The target was a NADAR domain-containing protein, or possibly one domain of it, with this sequence: MRIIEFYLHTDPWGELSNFHPAPIHLDGQRWPTTEHYFQAAKFPGTPHAELIRLAATPDRAKQLGGDRAAPLRADWLAVRDEVMRTALRAKFTQHEQLRALLLDTADAQLVEHTVNDHYCGDGGDGSGVNRLGLLLMQVRAELS

The site lay largely on loops, bordered by helices and strands, and mixed prolines and histidines with charged and aliphatic side chains. The binder was a nanobody, which began as: EVQLVESGGGLVQAGGSLRLSCVASGINFNSPWSAWYRQPPGNERDWVATIYRRYIYYADSVKGRFTVSRDNAKNTLYLQMNSLEPEDTATYYCWDEKYEIWGQGTLVTVSS

Predicted starting complex, target first:
């Protein structure tokens, strides 16, 4: 079984990263990256969500989405997979070059490599480590 | 000192063309991610176009009229603007992700 590991948006296969700067159109608005959409969806209908959408980089959008003072929606854990799937579907349907790249992965297992600094517990957010890879494979199957 | 300097703005009639330049000093434009933004008078800064590695993306309002390009030998990012409309009136900024810096902007005024 072939495994494709992707990591930073600047590395090989970085197009699969939520930080790749392909804009998407969803909910009547432009979103600079899938990261922006995902993070803003935590705060629907608030000024904080708009602040996230207007962030110049996905790094800043992620930082704003992690602001513990902001009013996180109560059902976030229940909806976050579908939010991400919606964003990925938009990305890979609205950009034909990216759609082709995703389909060229064929049946490979897609794994987001999260080794940043250390192997153990270093910012070890286990909740979604390979969840992006799983959702990418689901979208790939939908577009096949 | 790292700087981005935009030039090429000015007054142009609707339907006309302008070519904007953004010259980098203190860095080389070998960054994978550069962009053009614009700020219409009294409004927020809007994204115009991105060049990222082999990918080029445009705002819907400028597709087919604007072309972004980069000349690494001249350390310069370009925005070719054709078929200009009054709604394109704005201060145009270049941006580089690697150094997280903005230029000072160049004003484009499109009159009818």
């Amino acid at each position: 079984m072939r495994i494709i590991e992707f990591y930073l948006h600047t590395d090989p296969w970085g197009e699969l990263s939520n930080f790749h700067p392909a804009p998407i159109h969803l909910d009547g608005q432009r979103w600079p990256t899938t990261e922006h959409y995902f993070q803003a969806a935590k705060f629907p209908g608030t000024p904080h969500a708009e602040l996230i959408r207007l962030a110049a980089t996905p790094d800043r959008a992620k930082q704003l989405g992690g602001d513990r003072a902001a009013p996180l929606r109560a059902d976030w854990l229940a909806v976050r997979d579908e939010v991400m799937r919606t964003a990925l579907r938009a990305k890979f349907t609205q950009h034909e070059q990216l759609r082709a790249l995703l389909l060229d992965t064929a049946d490979a297992q897609l794994v987001e490599h999260t080794v940043n600094d250390h192997y153990c517990g270093d910012g070890g957010d286990g909740s979604g480590v390979n969840r992006l890879g799983l959702l990418l494979m689901q979208v790939r199957a939908e577009l096949s | 000192e790292v700087q981005l300097v935009e030039s090429g703005g000015g007054l142009v009639q609707a339907g006309g063309s302008l070519r904007l330049s953004c010259v980098a000093s203190g860095i080389n434009f070998n960054s994978p991610w550069s962009a053009w933004y614009r700020q219409p008078p009294g409004n927020e800064r809007d994204w115009v176009a991105t060049i990222y590695r082999r990918y080029i993306y445009y705002a819907d309002s400028v597709k087919g009229r604007f072309t972004v390009s980069r000349d690494n030998a001249k350390n310069t990012l370009y925005l070719q603007m054709n078929s200009l409309e009054p709604e394109d009136t704005a201060t145009y900024y270049c941006w580089d992700e690697k150094y997280e810096i903005w230029g000072q902007g160049t004003l484009v005024t499109v009159s009818s």

Numbering runs sequentially along each chain, without an antibody scheme. Every complex described here was modeled, and every binding outcome is a prediction rather than a measurement.

Initially, the nanobody's CDR2 loop lay along target residues His9, Thr10, Glu15 and His20 to Pro23, reaching also to His95, Gln97 and Leu98. From elsewhere in the binder, Trp33 met target Pro21 and Pro58, Trp47 met Pro23 and Arg30, and Trp95 met Thr57. Each mutant was made from the running best and compared with it; mutations always refer to the binder.

The first mutant, Ser31Asp + Trp33Val in CDR1, raised predicted affinity and became the running best. Position 31 had no lasting target contact before or after. Valine kept tryptophan's contact with target Pro21 but lost Pro58, while binder Tyr52 and Arg53 each gave up a hydrogen bond to target His9. These losses do not explain the gain, and neither mutation can be credited alone.

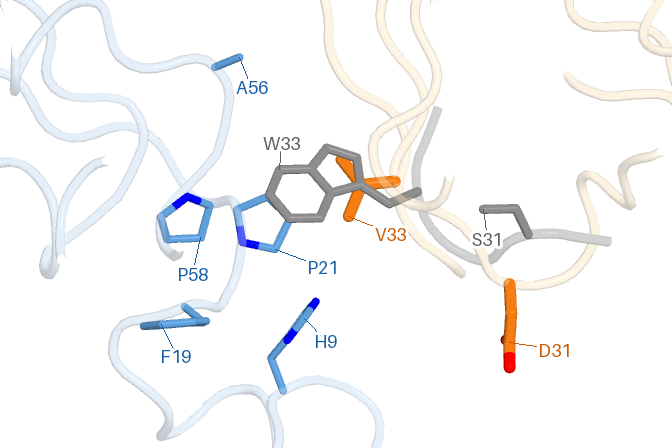
Ser31Asp + Trp33Val near target His9, Pro21 and Pro58, with old side chains gray, new ones orange and target residues blue. Here and below, any dashes link polar atoms that lie close in one sampled model; the text goes by what most predictions agree on, which may be fewer bonds.

With Tyr55Leu + Tyr57Ile in CDR2, predicted affinity fell sharply, and the model could not place the binder reliably. Tyr55 had hydrogen-bonded to target Glu15 and rested against His20, Gln97 and Leu98. Tyr57 had hydrogen-bonded to target His20 and covered Pro21 to Pro23 and His95. Aliphatic replacements offer neither a hydroxyl nor a flat ring.

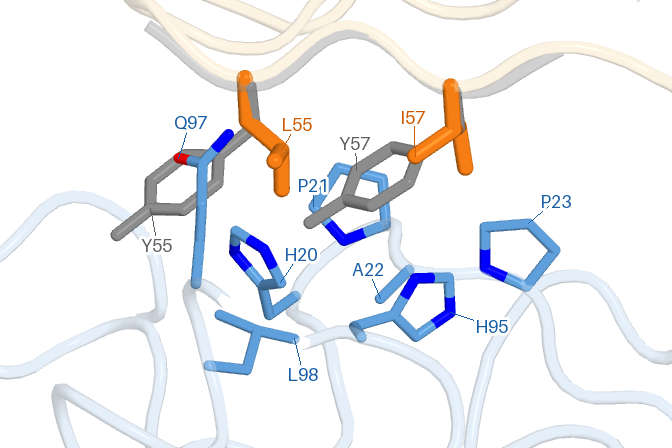
Tyr55Leu + Tyr57Ile laid onto the earlier pose, by target His20, Pro21, His95 and Leu98.

Val33Met lowered predicted affinity. Methionine touched target Pro21 just as valine had, so its longer, more flexible chain apparently added bulk without finding another partner.

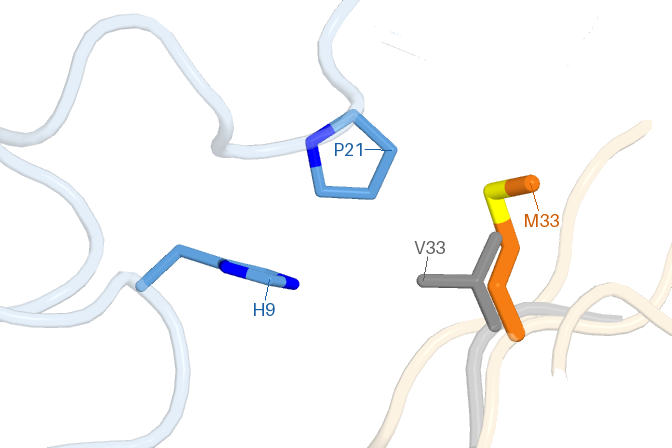
Val33Met beside target His9 and Pro21.

Tyr57Met brought a steep fall in predicted affinity and left the binding geometry uncertain. Methionine is hydrophobic, but it probably could not reproduce the ring's broad fit over target Pro21 to Pro23 or the hydrogen bond to His20.

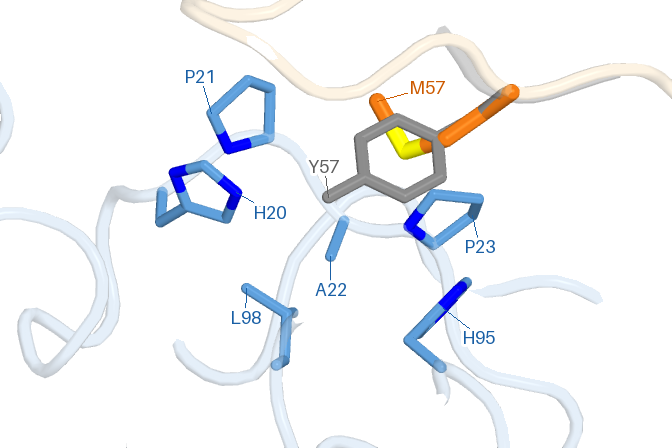
Tyr57Met laid onto the earlier pose, by target His20 to Pro23 and His95.

Predicted affinity dropped far with Val33Tyr. Tyrosine, like valine, contacted only target Pro21. Taken with the methionine result, this suggested that a compact side chain suited the position.

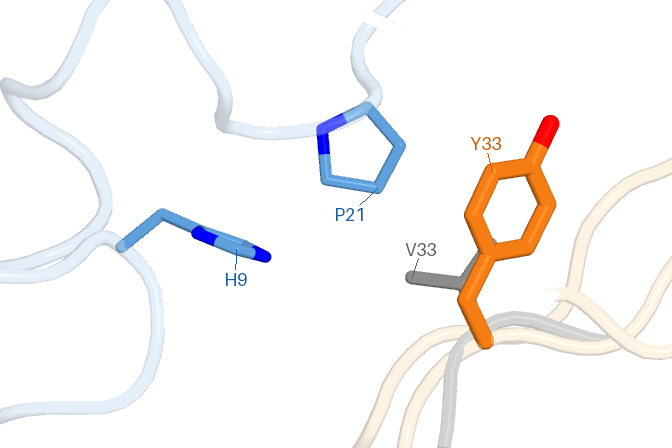
Val33Tyr beside target His9 and Pro21.

Pro32Asn, in CDR1, raised predicted affinity and was carried forward. Neither residue held a steady contact with the target, so the contacts offer no explanation. Removing proline's backbone constraint may have let the loop settle differently.

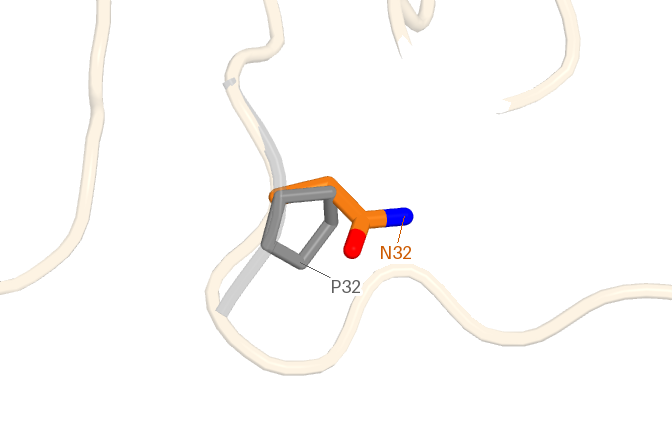
Pro32Asn, with no target residue near enough to be drawn.

For Thr50Tyr + Arg53Lys in CDR2, predicted affinity fell heavily, and no dependable pose emerged. Thr50 had only grazed target Pro21, while Arg53 had lain against target Thr10 and hydrogen-bonded to its backbone. Tyrosine may have crowded the interface, or lysine may have substituted poorly for the guanidinium group; the pair did not separate these possibilities.

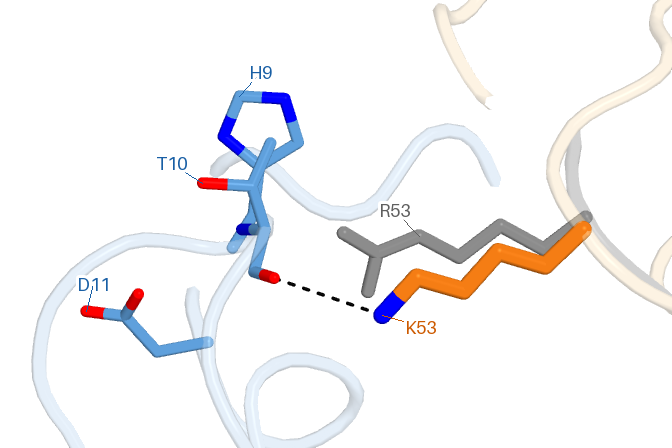
Arg53Lys near target His9, Thr10 and Asp11.

Tyr55Val + Glu97Leu also cut predicted affinity greatly, leaving the binder's position unresolved. Valine lacked tyrosine's reach and its hydroxyl for target Glu15. In CDR3, leucine replaced an acid that had rested against target Thr57. Either change could have contributed.

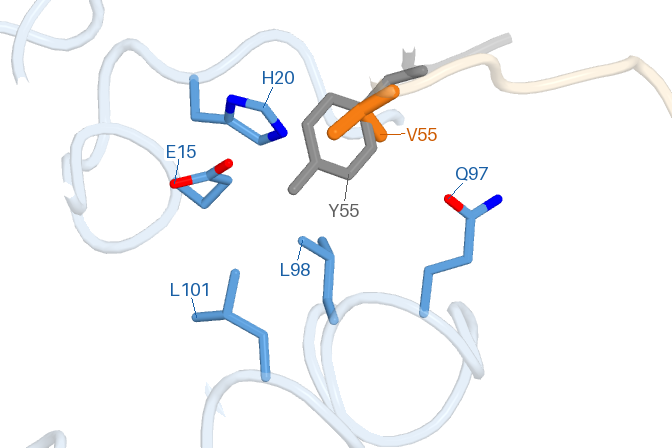
Tyr55Val near target Glu15, His20, Gln97 and Leu98.

A large fall in predicted affinity followed Arg53Gln + Tyr57Ser, again without a trustworthy pose. Glutamine shortened and neutralized the side chain beside target Thr10. Serine retained a hydroxyl, but probably held it too near the backbone to reach target His20, and had no ring to cover the prolines.

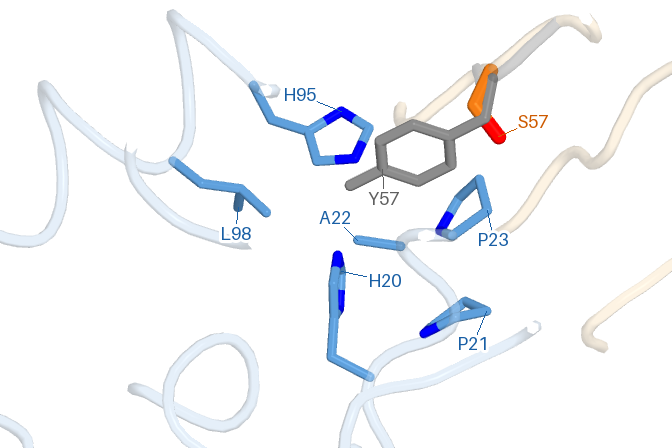
Tyr57Ser laid onto the earlier pose, by target His20 to Pro23 and His95.

With Tyr52Leu in CDR2, predicted affinity rose, giving a new running best. Tyrosine had hydrogen-bonded to the backbone of target His9 and leaned on His9, His20 and Pro21; leucine kept only Pro21. Binder Thr50 now settled against Pro21 too, while binder Arg53 lost its packing against target Thr10. The smaller side chain may have allowed a closer nonpolar fit around the proline, outweighing the lost contacts.

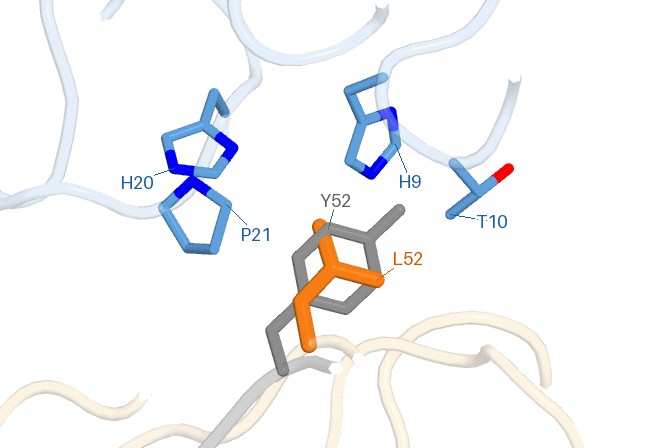
Tyr52Leu among target His9, Thr10, His20 and Pro21.

Glu97Arg sent predicted affinity sharply down, and the model no longer settled on a pose. In the running best, binder Glu97 now hydrogen-bonded to target His9. Arginine reversed the charge and replaced an acceptor with a longer donor, which plausibly disrupted that pairing.

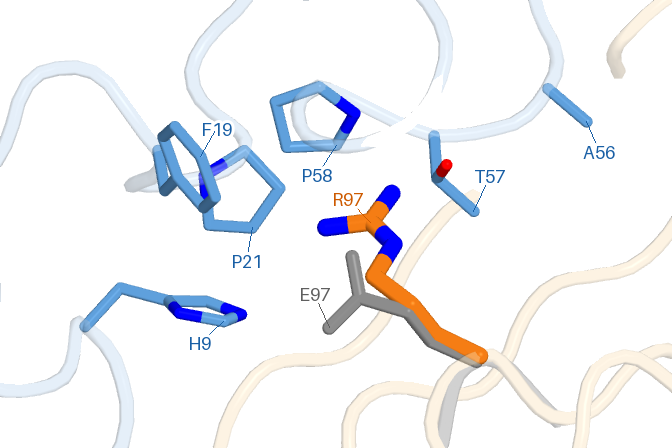
Glu97Arg laid onto the earlier pose, by target His9, Thr57 and Pro58.

Tyr55Leu, this time alone, lowered predicted affinity. Leucine still touched target Glu15 and Gln97, but lost the hydrogen bond to Glu15 and the contacts with His20 and Leu98. Hydrophobic bulk evidently did only part of tyrosine's job.

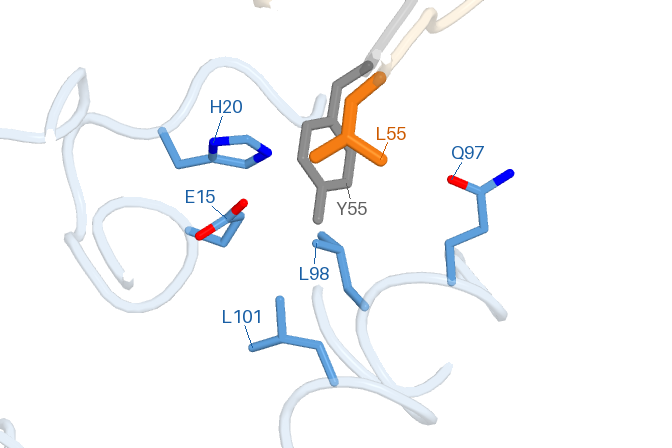
Tyr55Leu near target Glu15, His20, Gln97 and Leu98.

Predicted affinity fell much further with Tyr55Thr + Glu97Asp, and the pose was unreliable. Both mutations preserved a functional group, hydroxyl or carboxylate, on a shorter side chain. The hydrogen bonds to target Glu15 and His9, respectively, may have been beyond reach, though the effects were not isolated.

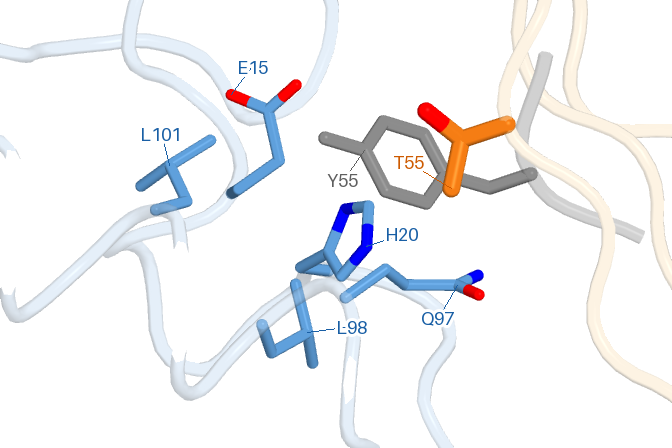
Tyr55Thr near target Glu15, His20, Gln97 and Leu98.

Tyr55Glu caused a severe drop in predicted affinity, with no well-defined complex. Where tyrosine had hydrogen-bonded to target Glu15 and lain against Leu98, a carboxylate would be expected to repel the former and suit the latter poorly.

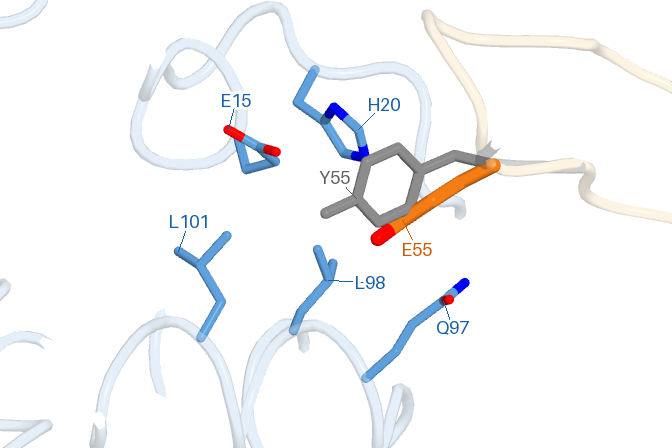
Tyr55Glu laid onto the earlier pose, by target Glu15, His20 and Leu98.

Tyr99Asn, in CDR3, left predicted affinity essentially unchanged and was not kept. Neither side chain engaged the target steadily, consistent with a position outside the interface.

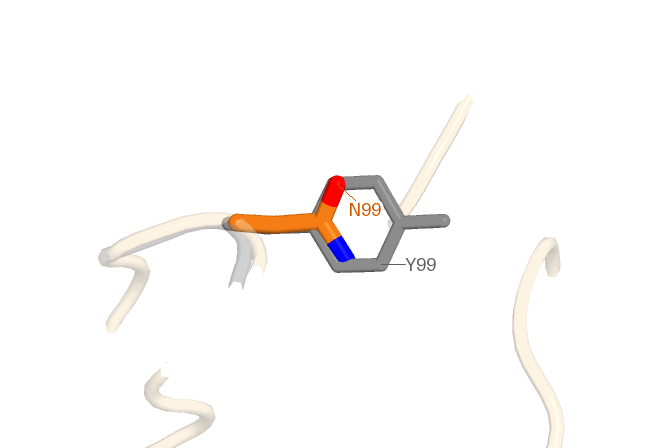
Tyr99Asn, with no target residue close enough to be drawn.

With Tyr57Lys, predicted affinity fell steeply and the binder's placement became uncertain. Lysine can donate a hydrogen bond, but its flexible, charged chain was probably a poor substitute for a ring lying across target His20 to Pro23 and His95.

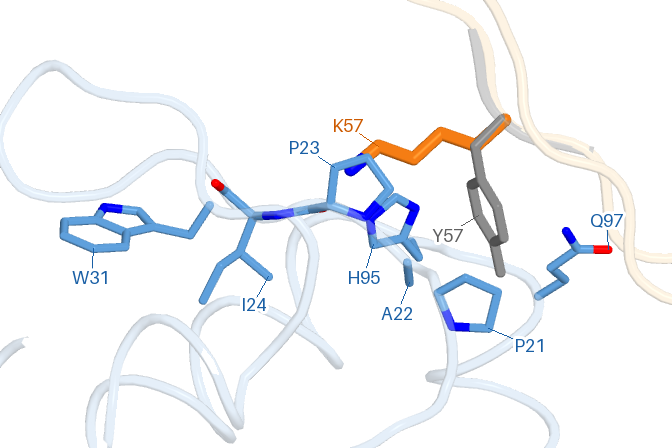
Tyr57Lys laid onto the earlier pose, by target Pro21 to Pro23 and His95.

The best design overall carried Ser31Asp + Pro32Asn + Trp33Val + Tyr52Leu. Its predicted affinity stood far above that of the starting nanobody, and its interface was modeled with confidence. Its sequence was: EVQLVESGGGLVQAGGSLRLSCVASGINFNDNVSAWYRQPPGNERDWVATILRRYIYYADSVKGRFTVSRDNAKNTLYLQMNSLEPEDTATYYCWDEKYEIWGQGTLVTVSS

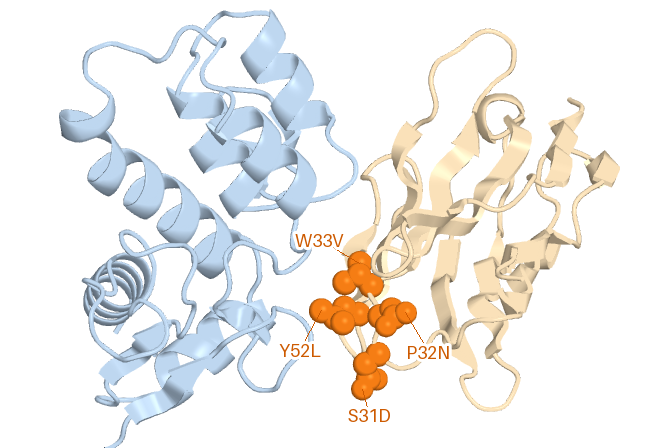
The final complex, with the target pale blue, the binder pale orange and side chains that differ from the start as orange spheres.

For this target, the predictions favored tyrosine at binder positions 55 and 57, each combining a broad ring with a hydrogen bond, to target Glu15 and His20 respectively. Around target Pro21 they favored modest nonpolar side chains, Val33 and Leu52, alongside Thr50. They supported keeping binder Glu97 for target His9 and, less certainly because it was never changed alone, Arg53 for the backbone of target Thr10. Binder Trp47, against target Pro23 and Arg30, and Trp95, against target Ala56 and Thr57, completed the interface but went untested. Away from direct contact, asparagine was preferred to proline at binder position 32. The changes to avoid, by these predictions, were added bulk at 33, arginine at 97, and aliphatic, small or charged replacements for Tyr55 or Tyr57.